# Sequential Substitutions in a Nanobody Against a TlpA Family Disulfide Reductase from Leifsonia

Target, TlpA family protein disulfide reductase from Leifsonia: MPNNKPALFYFFTASCSSCVTGAKSVGAGVAKAGSGVQAVAVDLDPGEPVNIINGFMQDVGNPPLSVVRDDGTLLKRFNVDALGLTMVLDRAGRVVYRGVDPSAAQTAQAIAAAGS

Starting binder, a nanobody, numbered sequentially from its first residue: QVQLVESGGGLVQAGGSLRLSCAVSGRVSSLGDMGWFRQAPGKEREFVATISGITNKTLYADSVKGRFTISRDTAKNMVFLQMNSLKIEDTALYYCAVDNDGKILSPSRLDVINYWGQGTQVTVSS

All structures and all binding changes described here are computed predictions, and no measurement has confirmed them.

Round 1 tests the substitution I54R. In comparison to the template, here the starting design, the binder carrying I54R shows a predicted loss of affinity for the target. Position 54 lies in CDR2. The model places neither the template nor the variant reliably on the target, so no contact can be assigned to either side chain. The change itself is drastic, replacing a nonpolar side chain with a long, positively charged one, which suggests that this position prefers nonpolar character. The starting design remains the template.

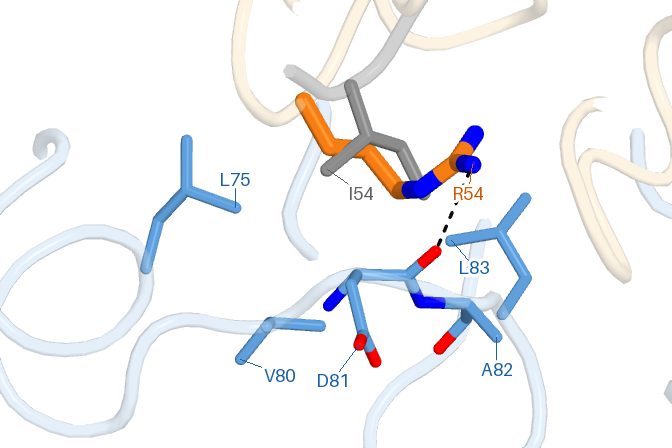
Close-up of I54R, with the old side chain in gray, the new one in orange and target residues L75, V80, D81, A82 and L83 in blue. The close-ups each come from a single predicted structure, whose polar contacts are dashed; the text counts only contacts that most of the models share.

Round 2 tests the substitution I54T. The call is weakened relative to the template, again as a prediction. Threonine is smaller than isoleucine and carries a hydroxyl group, so the CDR2 loop gives up nonpolar surface without gaining a charge. That loss is a plausible reason for the weaker prediction, but only a tentative one, because neither version is docked with confidence and no contacts can be compared. The template is unchanged.

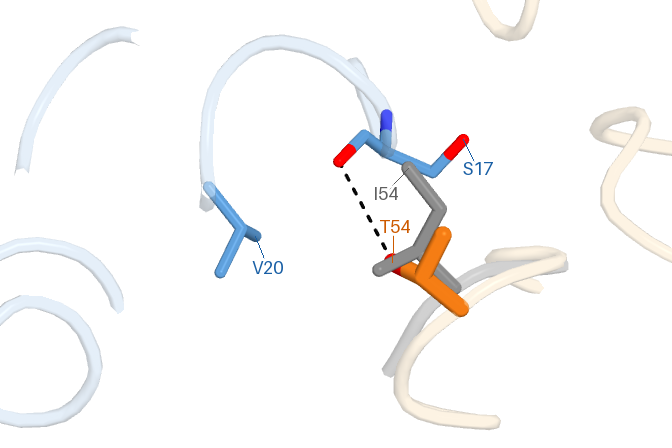
Close-up of I54T, with the old binder laid onto the new pose and target residues S17 and V20 drawn.

Round 3 tests two substitutions together, N100A and N114D. Compared with the template, the pair produces equivalent predicted binding. Both positions are in CDR3. N100A trims a polar side chain to a methyl group, while N114D keeps nearly the same size and adds a negative charge. Without a reliable pose, the contacts do not show whether either residue faces the target. The level result could mean that neither change matters or that two effects cancel, and the pair cannot distinguish these. Neither substitution is carried forward.

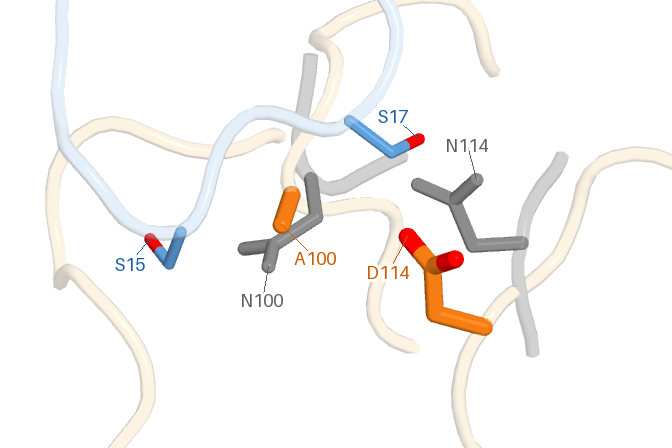
Close-up of N100A and N114D, with target residues S15 and S17 drawn.

Round 4 tests the substitution N100S. With it in place, predicted binding stays level. Serine is shorter than asparagine but still polar, so this is a milder change than removing the polar group altogether. No dependable contact is available before or after the swap. The result suggests that the asparagine contributes little that a small polar side chain cannot replace, at least in this template, which stays as it is.

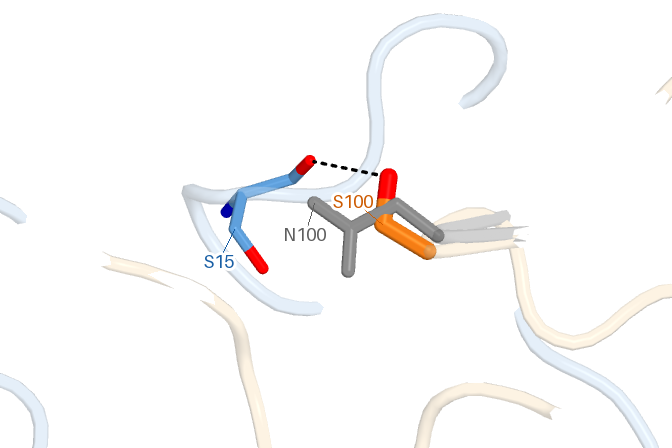
Close-up of N100S, with target residue S15 drawn.

Round 5 tests two substitutions together, I54T in CDR2 and G102Y in CDR3. In comparison to the template, the binder carrying both shows a predicted loss of affinity. I54T is also predicted to weaken binding on its own, so it may account for the loss here. G102Y replaces a residue that has no side chain with a large aromatic one, but its separate effect is not isolated. The poses remain too uncertain to supply contacts. The starting design is still the template.

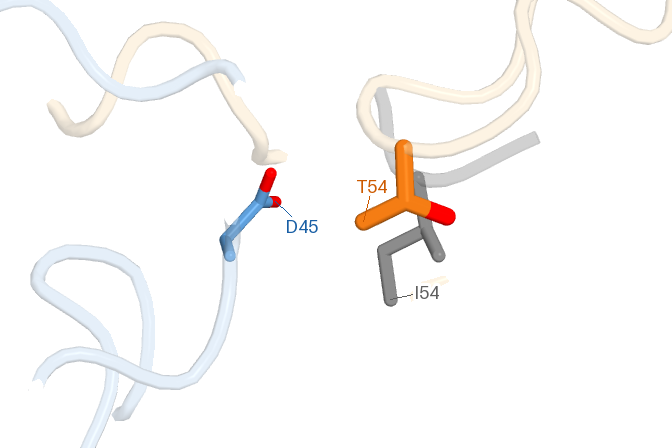
Close-up of I54T from the pair I54T and G102Y, with the old binder laid onto the new pose and target residue D45 drawn.

Round 6 tests two neighboring substitutions in CDR1, L31A and G32A. The call is improved relative to the template, and the predicted gain is large. In the new model A31 rests against the target's L83, whereas A32 has no lasting contact with the target. The template offers no reliable pose for comparison. One inference is that the smaller side chain at position 31 lets CDR1 sit closer to L83, but the two changes arrive together and their contributions cannot be separated. Both are carried forward into a new template.

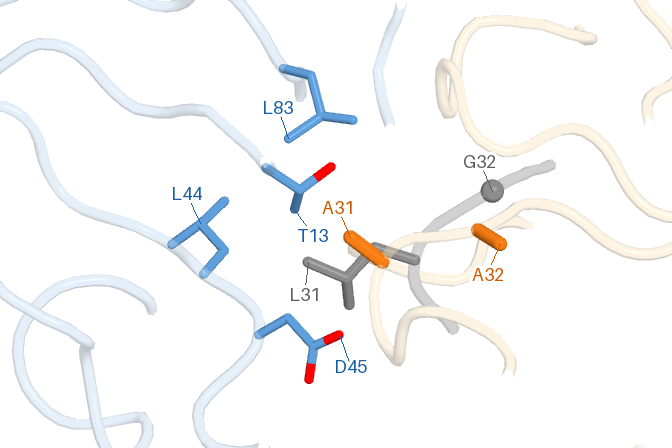
Close-up of L31A and G32A, with target residues T13, L44, D45 and L83 drawn.

Round 7 tests the substitution T55P. Compared with the template, it produces much looser predicted binding. In the template, T55 in CDR2 lies against the target's D81. With proline there, the model no longer finds a trustworthy placement, and that contact disappears with it. Proline restricts the backbone and lacks threonine's hydroxyl group, so it may disturb the shape of the loop as well as the contact itself. T55 is retained.

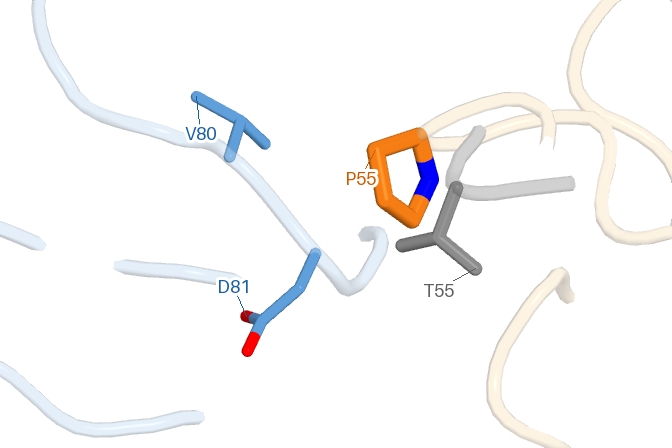
Close-up of T55P, with target residues V80 and D81 drawn.

Round 8 tests the substitution N100L. With it in place, predicted binding rises. The asparagine already touches the target's S15 from CDR3, and the leucine touches the same residue, so the list of contacts does not explain the gain. Leucine does offer more nonpolar surface than asparagine, and also more than the alanine and serine that leave the prediction level in the earlier template. That greater surface is a reasonable inference for the improvement. N100L joins L31A and G32A in the template.

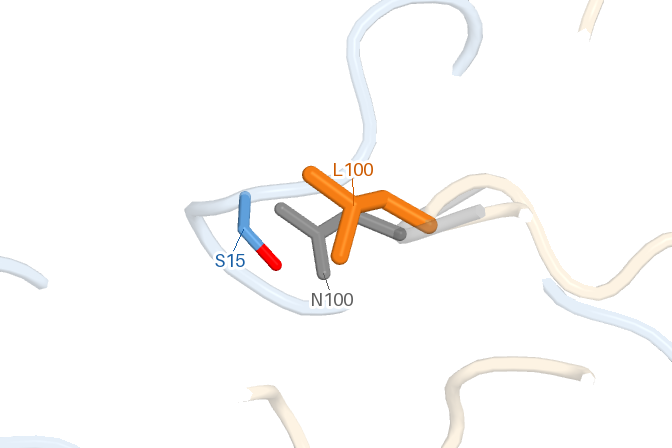
Close-up of N100L, with target residue S15 drawn.

Round 9 tests the substitution D101S. In comparison to the template, the binder carrying D101S shows a large predicted loss of affinity. The binder's D101, in CDR3, sits against the target's C16 and hydrogen-bonds to both the backbone and the side chains of the target's S17 and S18. With serine, the confident placement is lost. Serine is shorter and uncharged, so it probably cannot replace this set of interactions from the same position. D101 stays in the template.

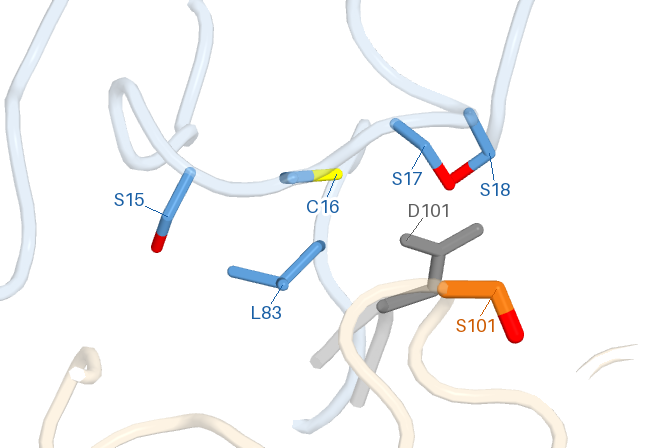
Close-up of D101S, with target residues S15, C16, S17, S18 and L83 drawn.

Round 10 tests two substitutions together, R27L in CDR1 and D101E in CDR3. The call is far weaker relative to the template, as a prediction. R27 forms a salt bridge with the target's D45 and hydrogen-bonds to the backbone of G47, while the binder's D101 bonds to S17 and S18 and contacts C16. Neither replacement has a dependable pose. Leucine has no charge with which to pair with D45, which may explain part of the loss. Glutamate keeps the negative charge but is longer, and its own effect remains unresolved. Both original residues are kept.

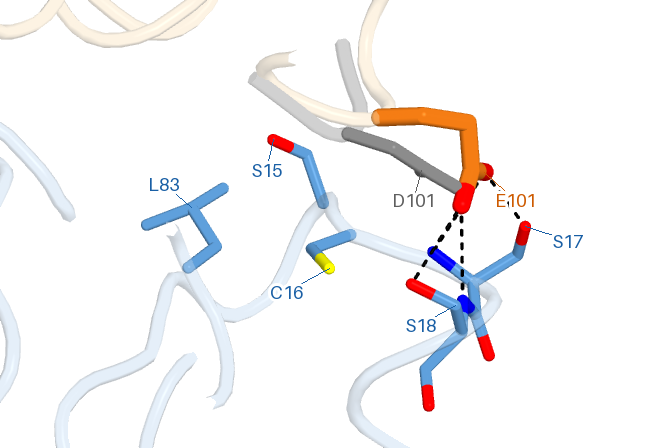
Close-up of D101E from the pair R27L and D101E, with target residues S15, C16, S17, S18 and L83 drawn.

Round 11 tests two substitutions together, S29H in CDR1 and T55R in CDR2. Compared with the template, the pair produces much looser predicted binding. S29 makes only marginal contact with the target's T13, S15 and D45, while T55 rests on D81. After the change, neither new side chain can be placed with confidence. Both replacements are considerably larger than the originals, so crowding is possible, but the pair does not show which one does the damage. The template is unchanged.

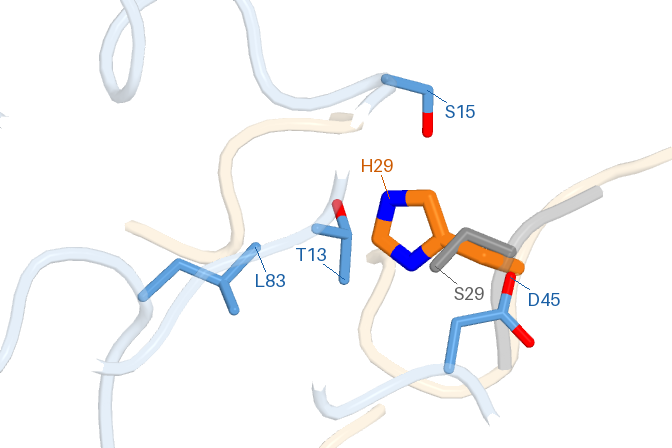
Close-up of S29H from the pair S29H and T55R, with target residues T13, S15, D45 and L83 drawn.

Round 12 tests the substitution K103E. With it in place, predicted binding falls. In the template, the binder's K103, in CDR3, hydrogen-bonds to the target's S18 and forms a salt bridge with the target's own D101. The glutamate holds no lasting contact with the target. Reversing the charge likely turns an attraction to the target's D101 into a repulsion. K103 is retained.

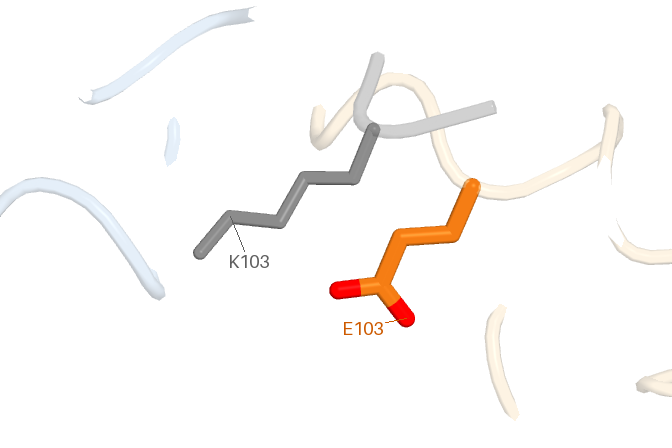
Close-up of K103E, with the old binder laid onto the new pose and no target residue close enough to be drawn.

Round 13 tests the substitution G102V. In comparison to the template, the binder carrying G102V shows a large predicted loss of affinity. The glycine, in CDR3, only grazes the target's A82 and L83. The valine rests against L83, and its backbone hydrogen-bonds to the backbone of L83; K103 also gains a hydrogen bond to that backbone. Elsewhere, A31 loses its contact with L83 and the binder's D101 loses its contact with C16. The gains make the result hard to read from contacts alone, though valine's bulk may displace these neighbors. G102 stays.

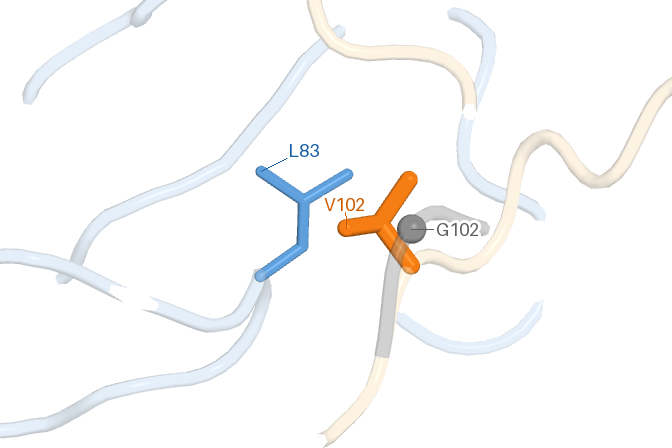
Close-up of G102V, with target residue L83 drawn.

Round 14 tests the substitution G102A. The call is improved relative to the template, as a prediction. Like valine, the alanine touches the target's L83 and hydrogen-bonds to it backbone to backbone, and K103 again bonds to the backbone of L83. Here, however, the contacts of A31 and the binder's D101 survive; D101 also reaches S18, and I104 settles against the target's V100. The small methyl group may add contact without the crowding that a larger side chain brings. G102A is carried forward.

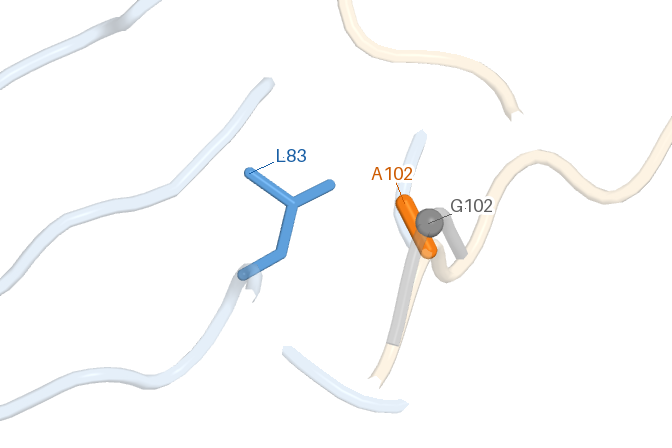
Close-up of G102A, with target residue L83 drawn.

Round 15 tests two substitutions together, R27I in CDR1 and I54D in CDR2. Compared with the template, the pair produces much looser predicted binding. R27 pairs with the target's D45 and also contacts G47, while I54 lies against L75, V80, D81, A82 and L83. Neither replacement keeps a reliable placement. Isoleucine cannot form the salt bridge, and aspartate puts a negative charge into a largely nonpolar patch that also contains D81. Either change could be harmful, but their shares are not separated. The template keeps R27 and I54.

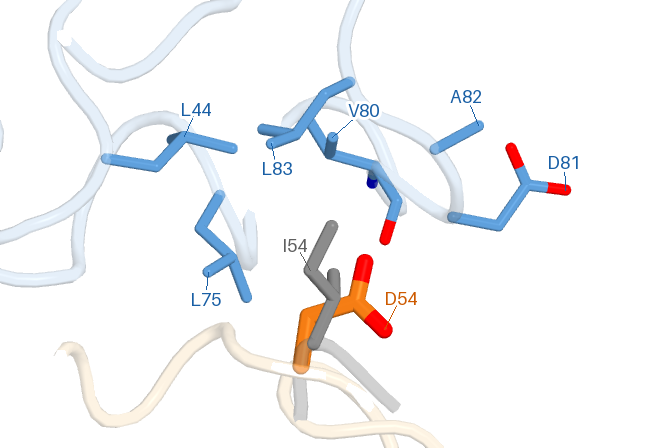
Close-up of I54D from the pair R27I and I54D, with the variant laid onto the earlier design's pose and target residues L44, L75, V80, D81, A82 and L83 drawn.

Round 16 tests the substitution I54F. With it in place, predicted binding falls sharply. The phenylalanine keeps all of isoleucine's neighbors on the target and adds L44, so the contacts do not explain the loss. Its larger, flat aromatic ring may fit this patch less well than the compact isoleucine, but that remains an inference. I54 is retained.

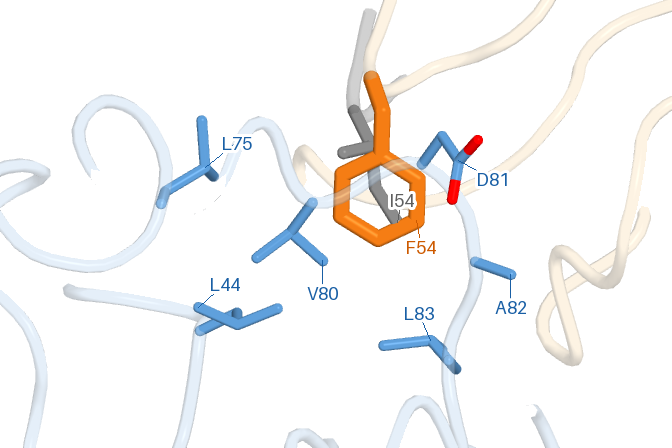
Close-up of I54F, with target residues L44, L75, V80, D81, A82 and L83 drawn.

The best design overall is the template from round 14, which carries L31A, G32A, N100L and G102A. It is predicted to bind far better than the starting design, through an interface modelled with moderate confidence.

Final binder: QVQLVESGGGLVQAGGSLRLSCAVSGRVSSAADMGWFRQAPGKEREFVATISGITNKTLYADSVKGRFTISRDTAKNMVFLQMNSLKIEDTALYYCAVDLDAKILSPSRLDVINYWGQGTQVTVSS

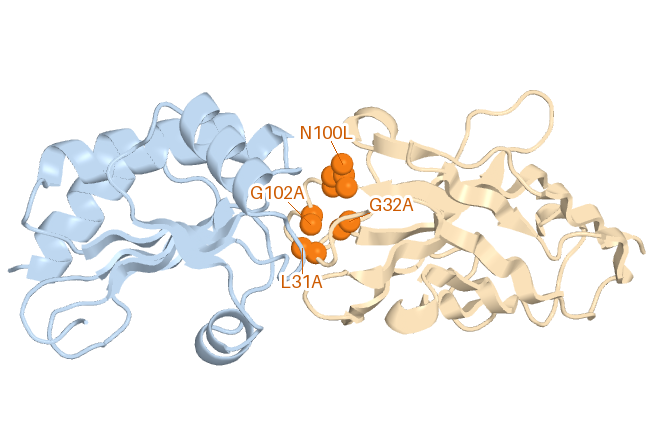
The whole final complex, with the target in pale blue, the binder in pale orange and the side chains that differ from the start shown as orange spheres.

The predictions favor a binder that meets this target with distinct chemistry at each loop. In CDR2, position 54 needs a compact nonpolar side chain against the patch around L75 and V80 to L83: isoleucine outperforms threonine, arginine and phenylalanine, and aspartate fares badly in a pair. Threonine at 55 is best kept, since proline is unfavorable there and arginine appears only in a losing pair. In CDR3, an aspartate at 101 suits the target's S17 and S18, a positive charge at 103 suits its D101, and leucine at 100 is favored beside S15. Position 102 favors alanine; valine is too costly, and tyrosine is untested alone. In CDR1, an arginine at 27 is well matched to D45, although its replacements are tried only in pairs. Alanines at 31 and 32 are favored together, with their individual value unknown. What the predictions advise against is added bulk near L83, loss or reversal of charge opposite the target's acidic residues, and polar groups in the nonpolar patch.